# A nanobody against a bacterial RNA-binding S4 domain-containing protein

The target is an RNA-binding S4 domain-containing protein from bacteria: MMEQAIVIDSDFIRLDALMKLANWANSGGEAKHLIQEGGVRVNGTACLERSKKIRPGDRVSFAAKTLLVTRAAAVSPKQ

The starting nanobody, numbered sequentially along its chain, is: QVQLQESGGGLVQAGGSLRLSCAASGRTSSIVWMGWFRQAPGKEREFVAAILWRYGSTNYADSVKGRFTISRDNAKNTVYLQMNSLKPEDTAVYYCAAERKGSNPDSSFYWGQGTQVTVSS

Predicted starting complex, target first:
């Protein structure tokens, strides 16, 4: 439904940390409940693993909201 | 496979309160969350609030935190949205939504028909 990009600055982020980064959860415990109750999908499939490694290109969804995870790229200033 | 029946919309003066209800029927045993979205004229549909069905954890849009409260009655498969301190910018069609847990990701998300909430200044 709604998709927004979110930038990570590493090769991956844990699913629970991503939920906090996106302000979808205020704490690790809240993120854990959202994930383990089956409300969070990774690439369209429910994911119950709070420590799941989420990488650039992955899509994470909750409540019809979708994050497209992207990598912080070096800005390549054009001369 | 899930039907959502909304009620409680209407016209209310700014500063007032309104309570929306949404009852789920059909294949409700695997509902993961229920919640509310809204769409104002000329705007995209936006998330308002959700409640996780098993644990009761809640999630709110920043624009409604402190004013709106989502709650549930699991025995009736019903979710409620108590809207307090209403503002004209809360005027929208409010949609109930639910998602089912299941092995078929193509058919897990459901919408109600919507109920109009109008807040006059």
């Amino acid at each position: 439904m709604m998709e927004q990009a979110i930038v990570i600055d590493s090769d991956f982020i844990r699913l629970d940390a991503l939920m906090k980064l996106a302000n979808w959860a205020n704490s690790g415990g809240e993120a854990k409940h959202l994930i383990q109750e089956g409300g969070v999908r990774v690439n369209g499939t429910a994911c119950l693993e709070r420590s799941k490694k989420i990488r650039p290109g992955d899509r994470v969804s909750f409540a019809a909201k979708t994050l497209l995870v992207t990598r912080a790229a070096a800005v390549s200033p054009k001369q | 496979q899930v039907q959502l029946q909304e009620s409680g919309g209407g016209l209310v003066q700014a500063g007032g309160s309104l309570r929306l209800s949404c009852a789920a029927s059909g294949r409700t045993s695997s509902i993961v969350w229920m919640g509310w979205f809204r769409q104002a004229p000329g705007k995209e549909r936006e998330f308002v609030a959700a409640i996780l069905w098993r644990y009761g954890s809640t999630n709110y849009a920043d624009s409604v935190k402190g004013r709106f409260t989502i709650s549930r009655d699991n025995a009736k498969n019903t979710v409620y949205l108590q809207m307090n301190s209403l503002k004209p910018e809360d005027t929208a069609v409010y949609y109930c939504a639910a998602e089912r847990k299941g092995s078929n990701p193509d058919s897990s998300f459901y919408w109600g028909q919507g109920t109009q909430v109008t807040v006059s200044s």

All structures and effects described here come from computation, and none has been measured in an experiment.

## Round 1

L52->F/E99->D makes predicted binding much weaker than that of the starting design, which remains the reference. Originally, L52 in CDR2 rests against the target's helical residues L34 and E37, while E99 in CDR3 forms a salt bridge with target R41. The variant has no reliable pose. A rigid ring may fit poorly against the helix, or the shorter aspartate may fall short of the arginine.

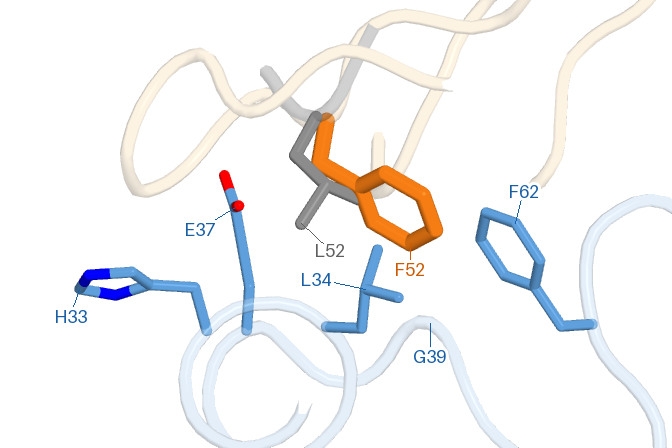
L52->F laid onto the reference pose near target H33, L34, E37 and F62, with the old side chain gray, the new one orange and target residues blue. Each close-up shows one of several predicted models, with close polar atoms joined by dashes; only those that persist from model to model count as bonds in the text.

## Round 2

With L52->V/Y55->G, predicted binding is stronger, and both CDR2 mutations enter the reference. V52 keeps the contact with target E37 and trades L34 for F62, so an aliphatic side chain still meets a hydrophobic partner. Y55 lay against target H33 and E37, whereas glycine only grazes E37. The lost contact does not explain a gain, though glycine may let the loop settle more comfortably.

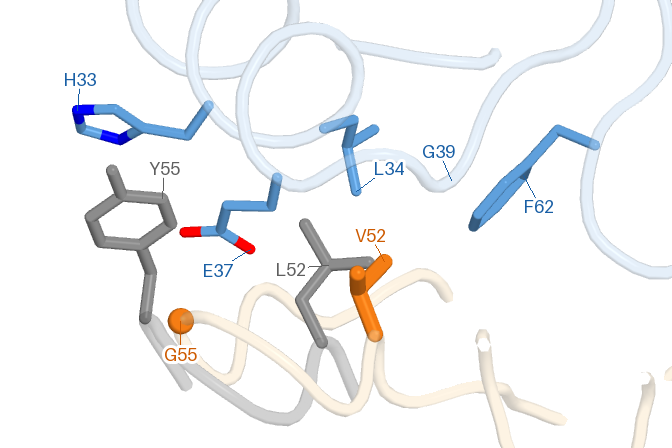
L52->V/Y55->G beside target H33, L34, E37 and F62.

## Round 3

V52->Y/F109->K weakens predicted binding sharply and is discarded. In the reference, V52 touches target E37 and F62, and F109 in CDR3 covers target A64. No dependable pose emerges for the variant. This second setback with a ring at 52 suggests limited room, but a charged lysine against the methyl group of A64 could also be responsible.

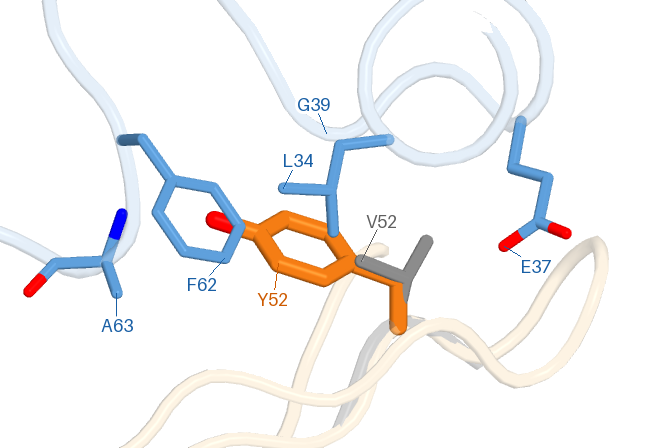
V52->Y laid onto the reference pose among target L34, E37, F62 and A63.

## Round 4

V52->L/F109->H gives stronger predicted binding and becomes the reference. The restored leucine reaches target L34 as well as E37 and F62, plausibly filling the site more fully than valine. H109 keeps a flat ring against target A64, as phenylalanine did. Elsewhere in CDR3, the backbone of G102 gains a hydrogen bond to target R41. The credit cannot be divided between the mutations.

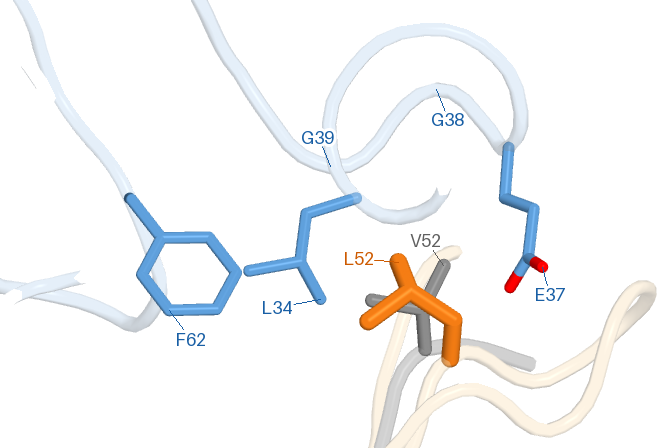
V52->L next to target L34, E37 and F62.

## Round 5

Predicted binding is stronger with N59->A/P105->Y, and the pair is carried forward. In CDR2, A59 gives up the asparagine's hydrogen bond to the backbone of target W24 but stays against target F62. In CDR3, tyrosine takes over from proline against target R41, and an aromatic ring is a good partner for arginine's flat, charged end. Framework W111 also comes to rest on target A64. These changes seem to outweigh the lost bond.

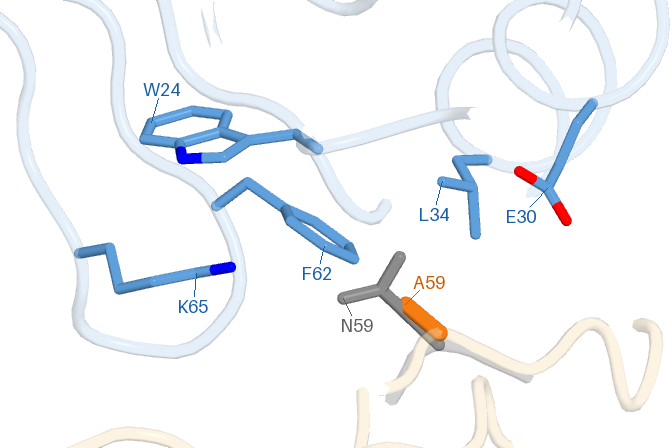
N59->A with target W24, L34 and F62.

## Round 6

A59->L/Y105->R leaves predicted binding far weaker, so the reference stands. L59 reaches target W24 in addition to F62, but R105 finds no lasting partner where tyrosine lay on target R41. The binder's G102 and S108 lose their hydrogen bonds to R41, and its W111 leaves target A64. Repulsion between the arginines is a plausible cause, although the larger residue at 59 may also shift the binder.

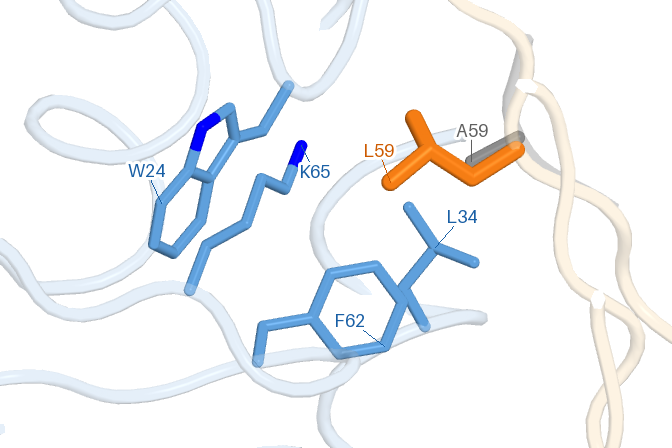
A59->L near target W24, L34 and F62.

## Round 7

W33->L/R100->W is rejected, with much weaker predicted binding. W33 in CDR1 spans target A63 and A64, whereas leucine touches F62 and A63 and leaves A64. In CDR3, R100 only brushes target R41, and its replacement makes no persistent contact. The hydrogen bonds from binder G102 and S108 to R41 vanish too. Either mutation could have unsettled CDR3.

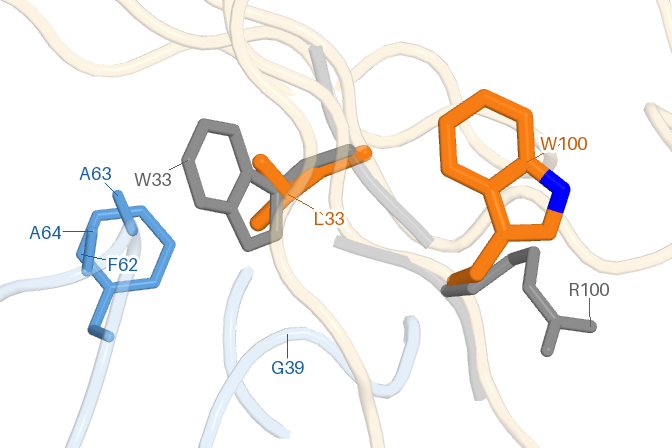
W33->L/R100->W with target F62, A63 and A64.

## Round 8

Under W33->I/A59->N, predicted binding falls far below that of the reference, which is kept. I33 touches only target F62, abandoning A63 and A64, and binder S108 loses its bond to target R41. N59 stays on F62 and hydrogen-bonds to target E30 and the W24 backbone, without rescuing the design. Since asparagine served in earlier references, the loss of the broad tryptophan ring is the likelier cause of so large a drop.

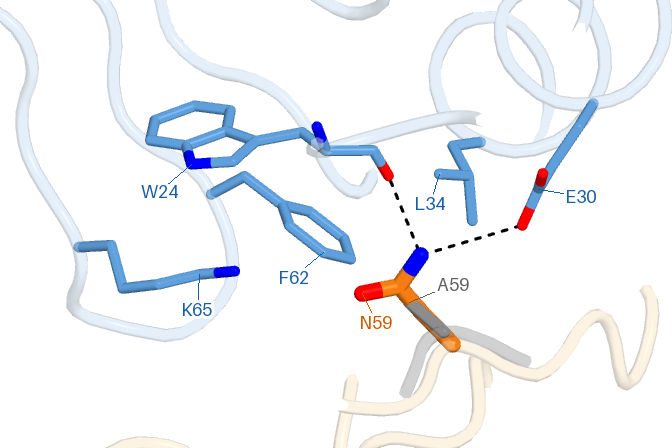
A59->N among target W24, E30, L34 and F62.

## Round 9

T58->L/Y105->P yields weaker predicted binding and is not retained. Position 58 in CDR2 just skims target L34 with either side chain. The clearer change is at 105, where proline loses the tyrosine's contact with target R41 and only grazes target M1 and G44. This supports the inference that a ring against the arginine is useful.

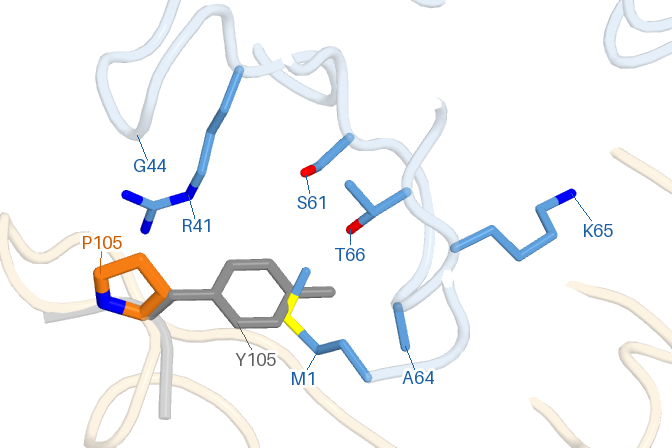
Y105->P with target M1, R41 and G44.

## Round 10

G55->V/G102->D brings a steep fall in predicted binding, and both glycines stay. G55 lies at the edge of target E37, and G102 bonds to target R41 through its backbone. The variant cannot be placed with confidence. Although aspartate could in principle pair with arginine, either loop may need a backbone shape that the new residue resists.

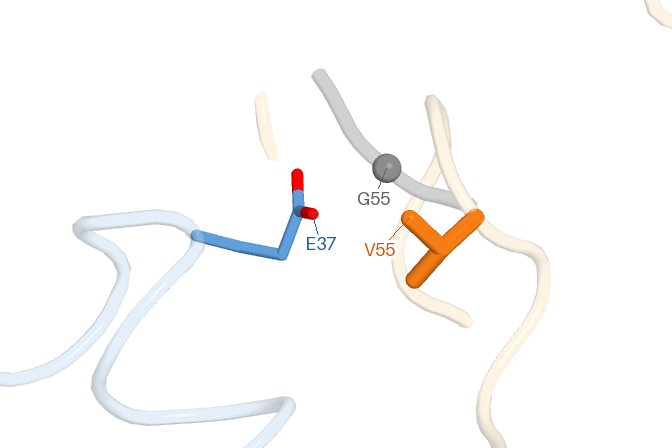
G55->V beside target E37.

## Round 11

Predicted binding weakens with G56->Y/S108->E, leaving the reference in place. In CDR2, the backbone hydrogen bond from G56 to target E37 gives way to a marginal tyrosine contact. E108 loses the serine's bond to target R41 and forms no steady salt bridge in return. CDR3 rearranges its hold on R41: the G102 bond disappears, the Y105 backbone forms one, and S107 moves into contact. These substitutes apparently do not cover the losses.

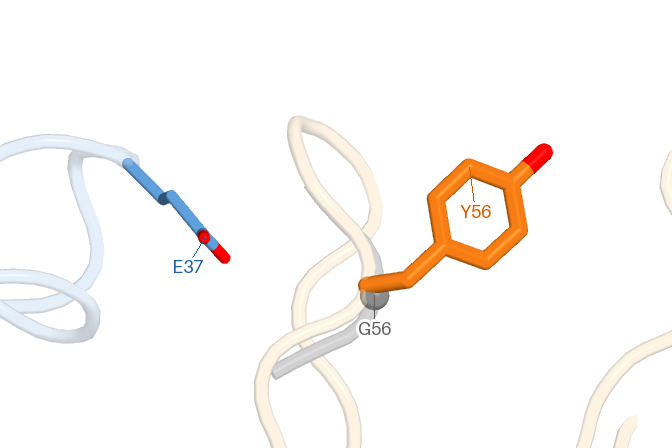
G56->Y beside target E37.

## Round 12

R54->K/T58->M leaves predicted binding essentially unchanged, and the reference is retained. Neither arginine nor lysine at binder position 54 engages the target steadily, and methionine at 58 brushes target L34 as lightly as threonine does. Both CDR2 side chains appear peripheral, which also points toward Y105->P as the cause of the loss in round 9.

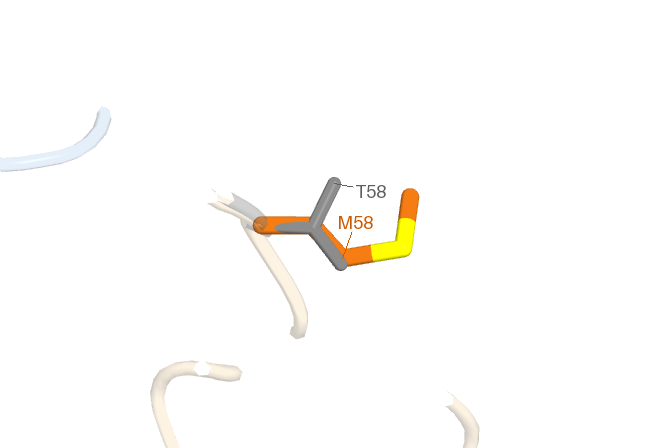
T58->M, with no target residue close enough to be drawn.

## Round 13

The combination A59->P/G102->Y has weaker predicted binding and is set aside. P59 touches target L34 as well as F62. Y102 loses the glycine's backbone bond to target R41 and finds no stable partner, and the binder's S108 lets go of R41 too. The backbones of binder S103 and N104 now bond to R41, and N104 also pairs with the backbone of target A46. This new arrangement may be less favorable, or proline may strain CDR2.

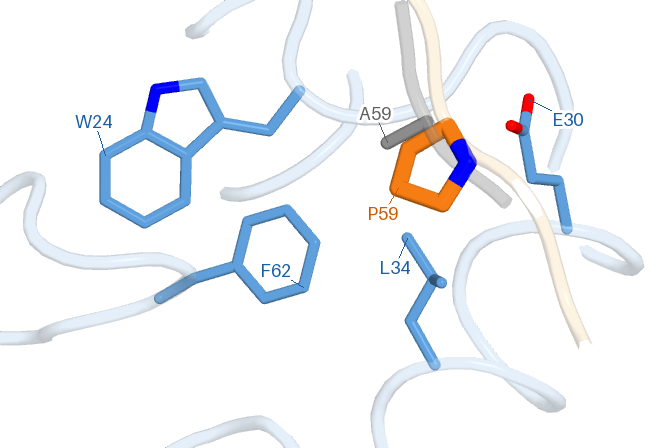
A59->P near target W24, L34 and F62.

## Round 14

A50->M/L52->R makes predicted binding much weaker, and neither mutation is kept. In the reference, A50 in CDR2 lightly touches target A63, and L52 lies on target L34 and E37. The variant has no trustworthy pose. Arginine might be expected to pair with E37, but it would also put a long, charged side chain against L34, while methionine adds bulk close by. Crowding is a reasonable guess.

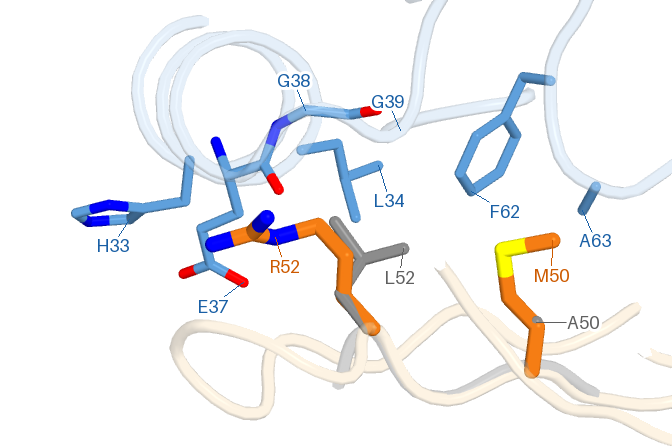
A50->M/L52->R laid onto the reference pose near target L34, E37, F62 and A63.

## Round 15

With W33->F/S57->Q, predicted binding is far weaker, so the reference holds. W33 covers target A63 and A64, and S57 in CDR2 hydrogen-bonds to target E37 through both backbone and side chain. No convincing pose is found for the variant. Phenylalanine offers less surface than tryptophan, and glutamine may be too long to reproduce the serine's close geometry.

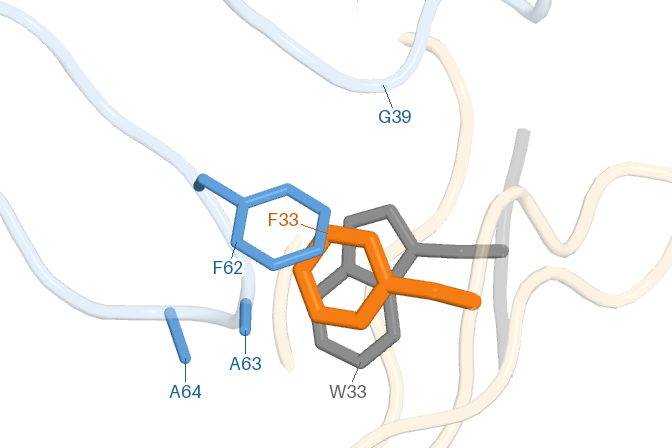
W33->F with target F62, A63 and A64.

## Round 16

G55->T/S103->N greatly weakens predicted binding and is dropped. The original residues make only glancing contacts, G55 with target E37 and S103 in CDR3 with target R41 and G44, yet the variant has no reliable pose. Those contacts do not explain the result. Threonine, like valine in round 10, branches next to the backbone and may distort a loop that accommodates both glycine and tyrosine.

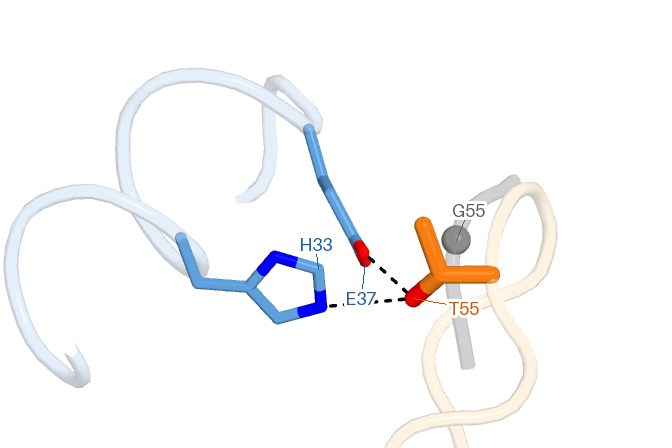
G55->T near target H33 and E37.

## The resulting design

The best design overall is the reference from round 5: QVQLQESGGGLVQAGGSLRLSCAASGRTSSIVWMGWFRQAPGKEREFVAAILWRGGSTAYADSVKGRFTISRDNAKNTVYLQMNSLKPEDTAVYYCAAERKGSNYDSSHYWGQGTQVTVSS

It differs from the start by Y55->G/N59->A/P105->Y/F109->H. Its predicted binding is much stronger, and its interface is modelled with confidence.

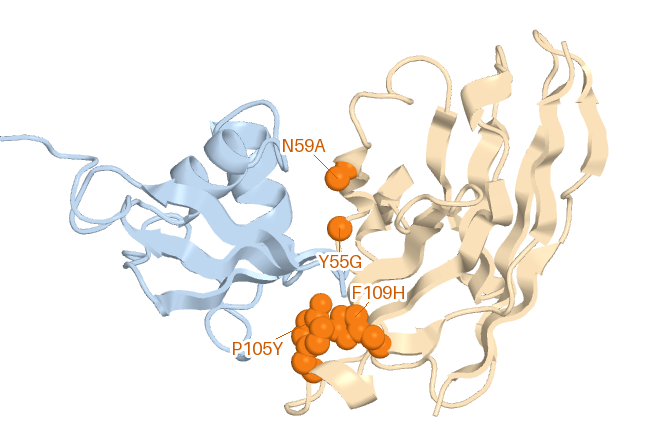
The final complex, with the target pale blue, the binder pale orange and the side chains that differ from the start as orange spheres.

## What the predictions favor

Because every round pairs mutations, preferences at single positions are inferences.

At the target helix, the predictions favor an aliphatic residue at binder position 52, with leucine against L34 and E37, and the small G56 and S57 hydrogen-bonding to E37. Glycine is favored at binder position 55, and alanine at 59 suffices against target F62.

Around target R41, they favor a salt bridge from E99, hydrogen bonds from the G102 backbone and S108, and an aromatic ring at 105.

Over target A63 and A64, they favor broad rings: W33, H109 and the framework's F37, F47 and W111. Binder F37 also meets target M2, and F47 meets target K65. The binder's D62 and K65 add hydrogen bonds to target N23 and N26, respectively. These framework positions were not varied.

The changes to avoid on the binder are aromatic or charged residues at 52, smaller replacements for W33, valine or threonine at 55, arginine at 105, and larger residues at 56, 57, 102 or 108. Positions 54 and 58 appear more tolerant. An added charge or an extra contact is not enough to improve predicted binding when the existing hold on target E37 or R41 is disturbed.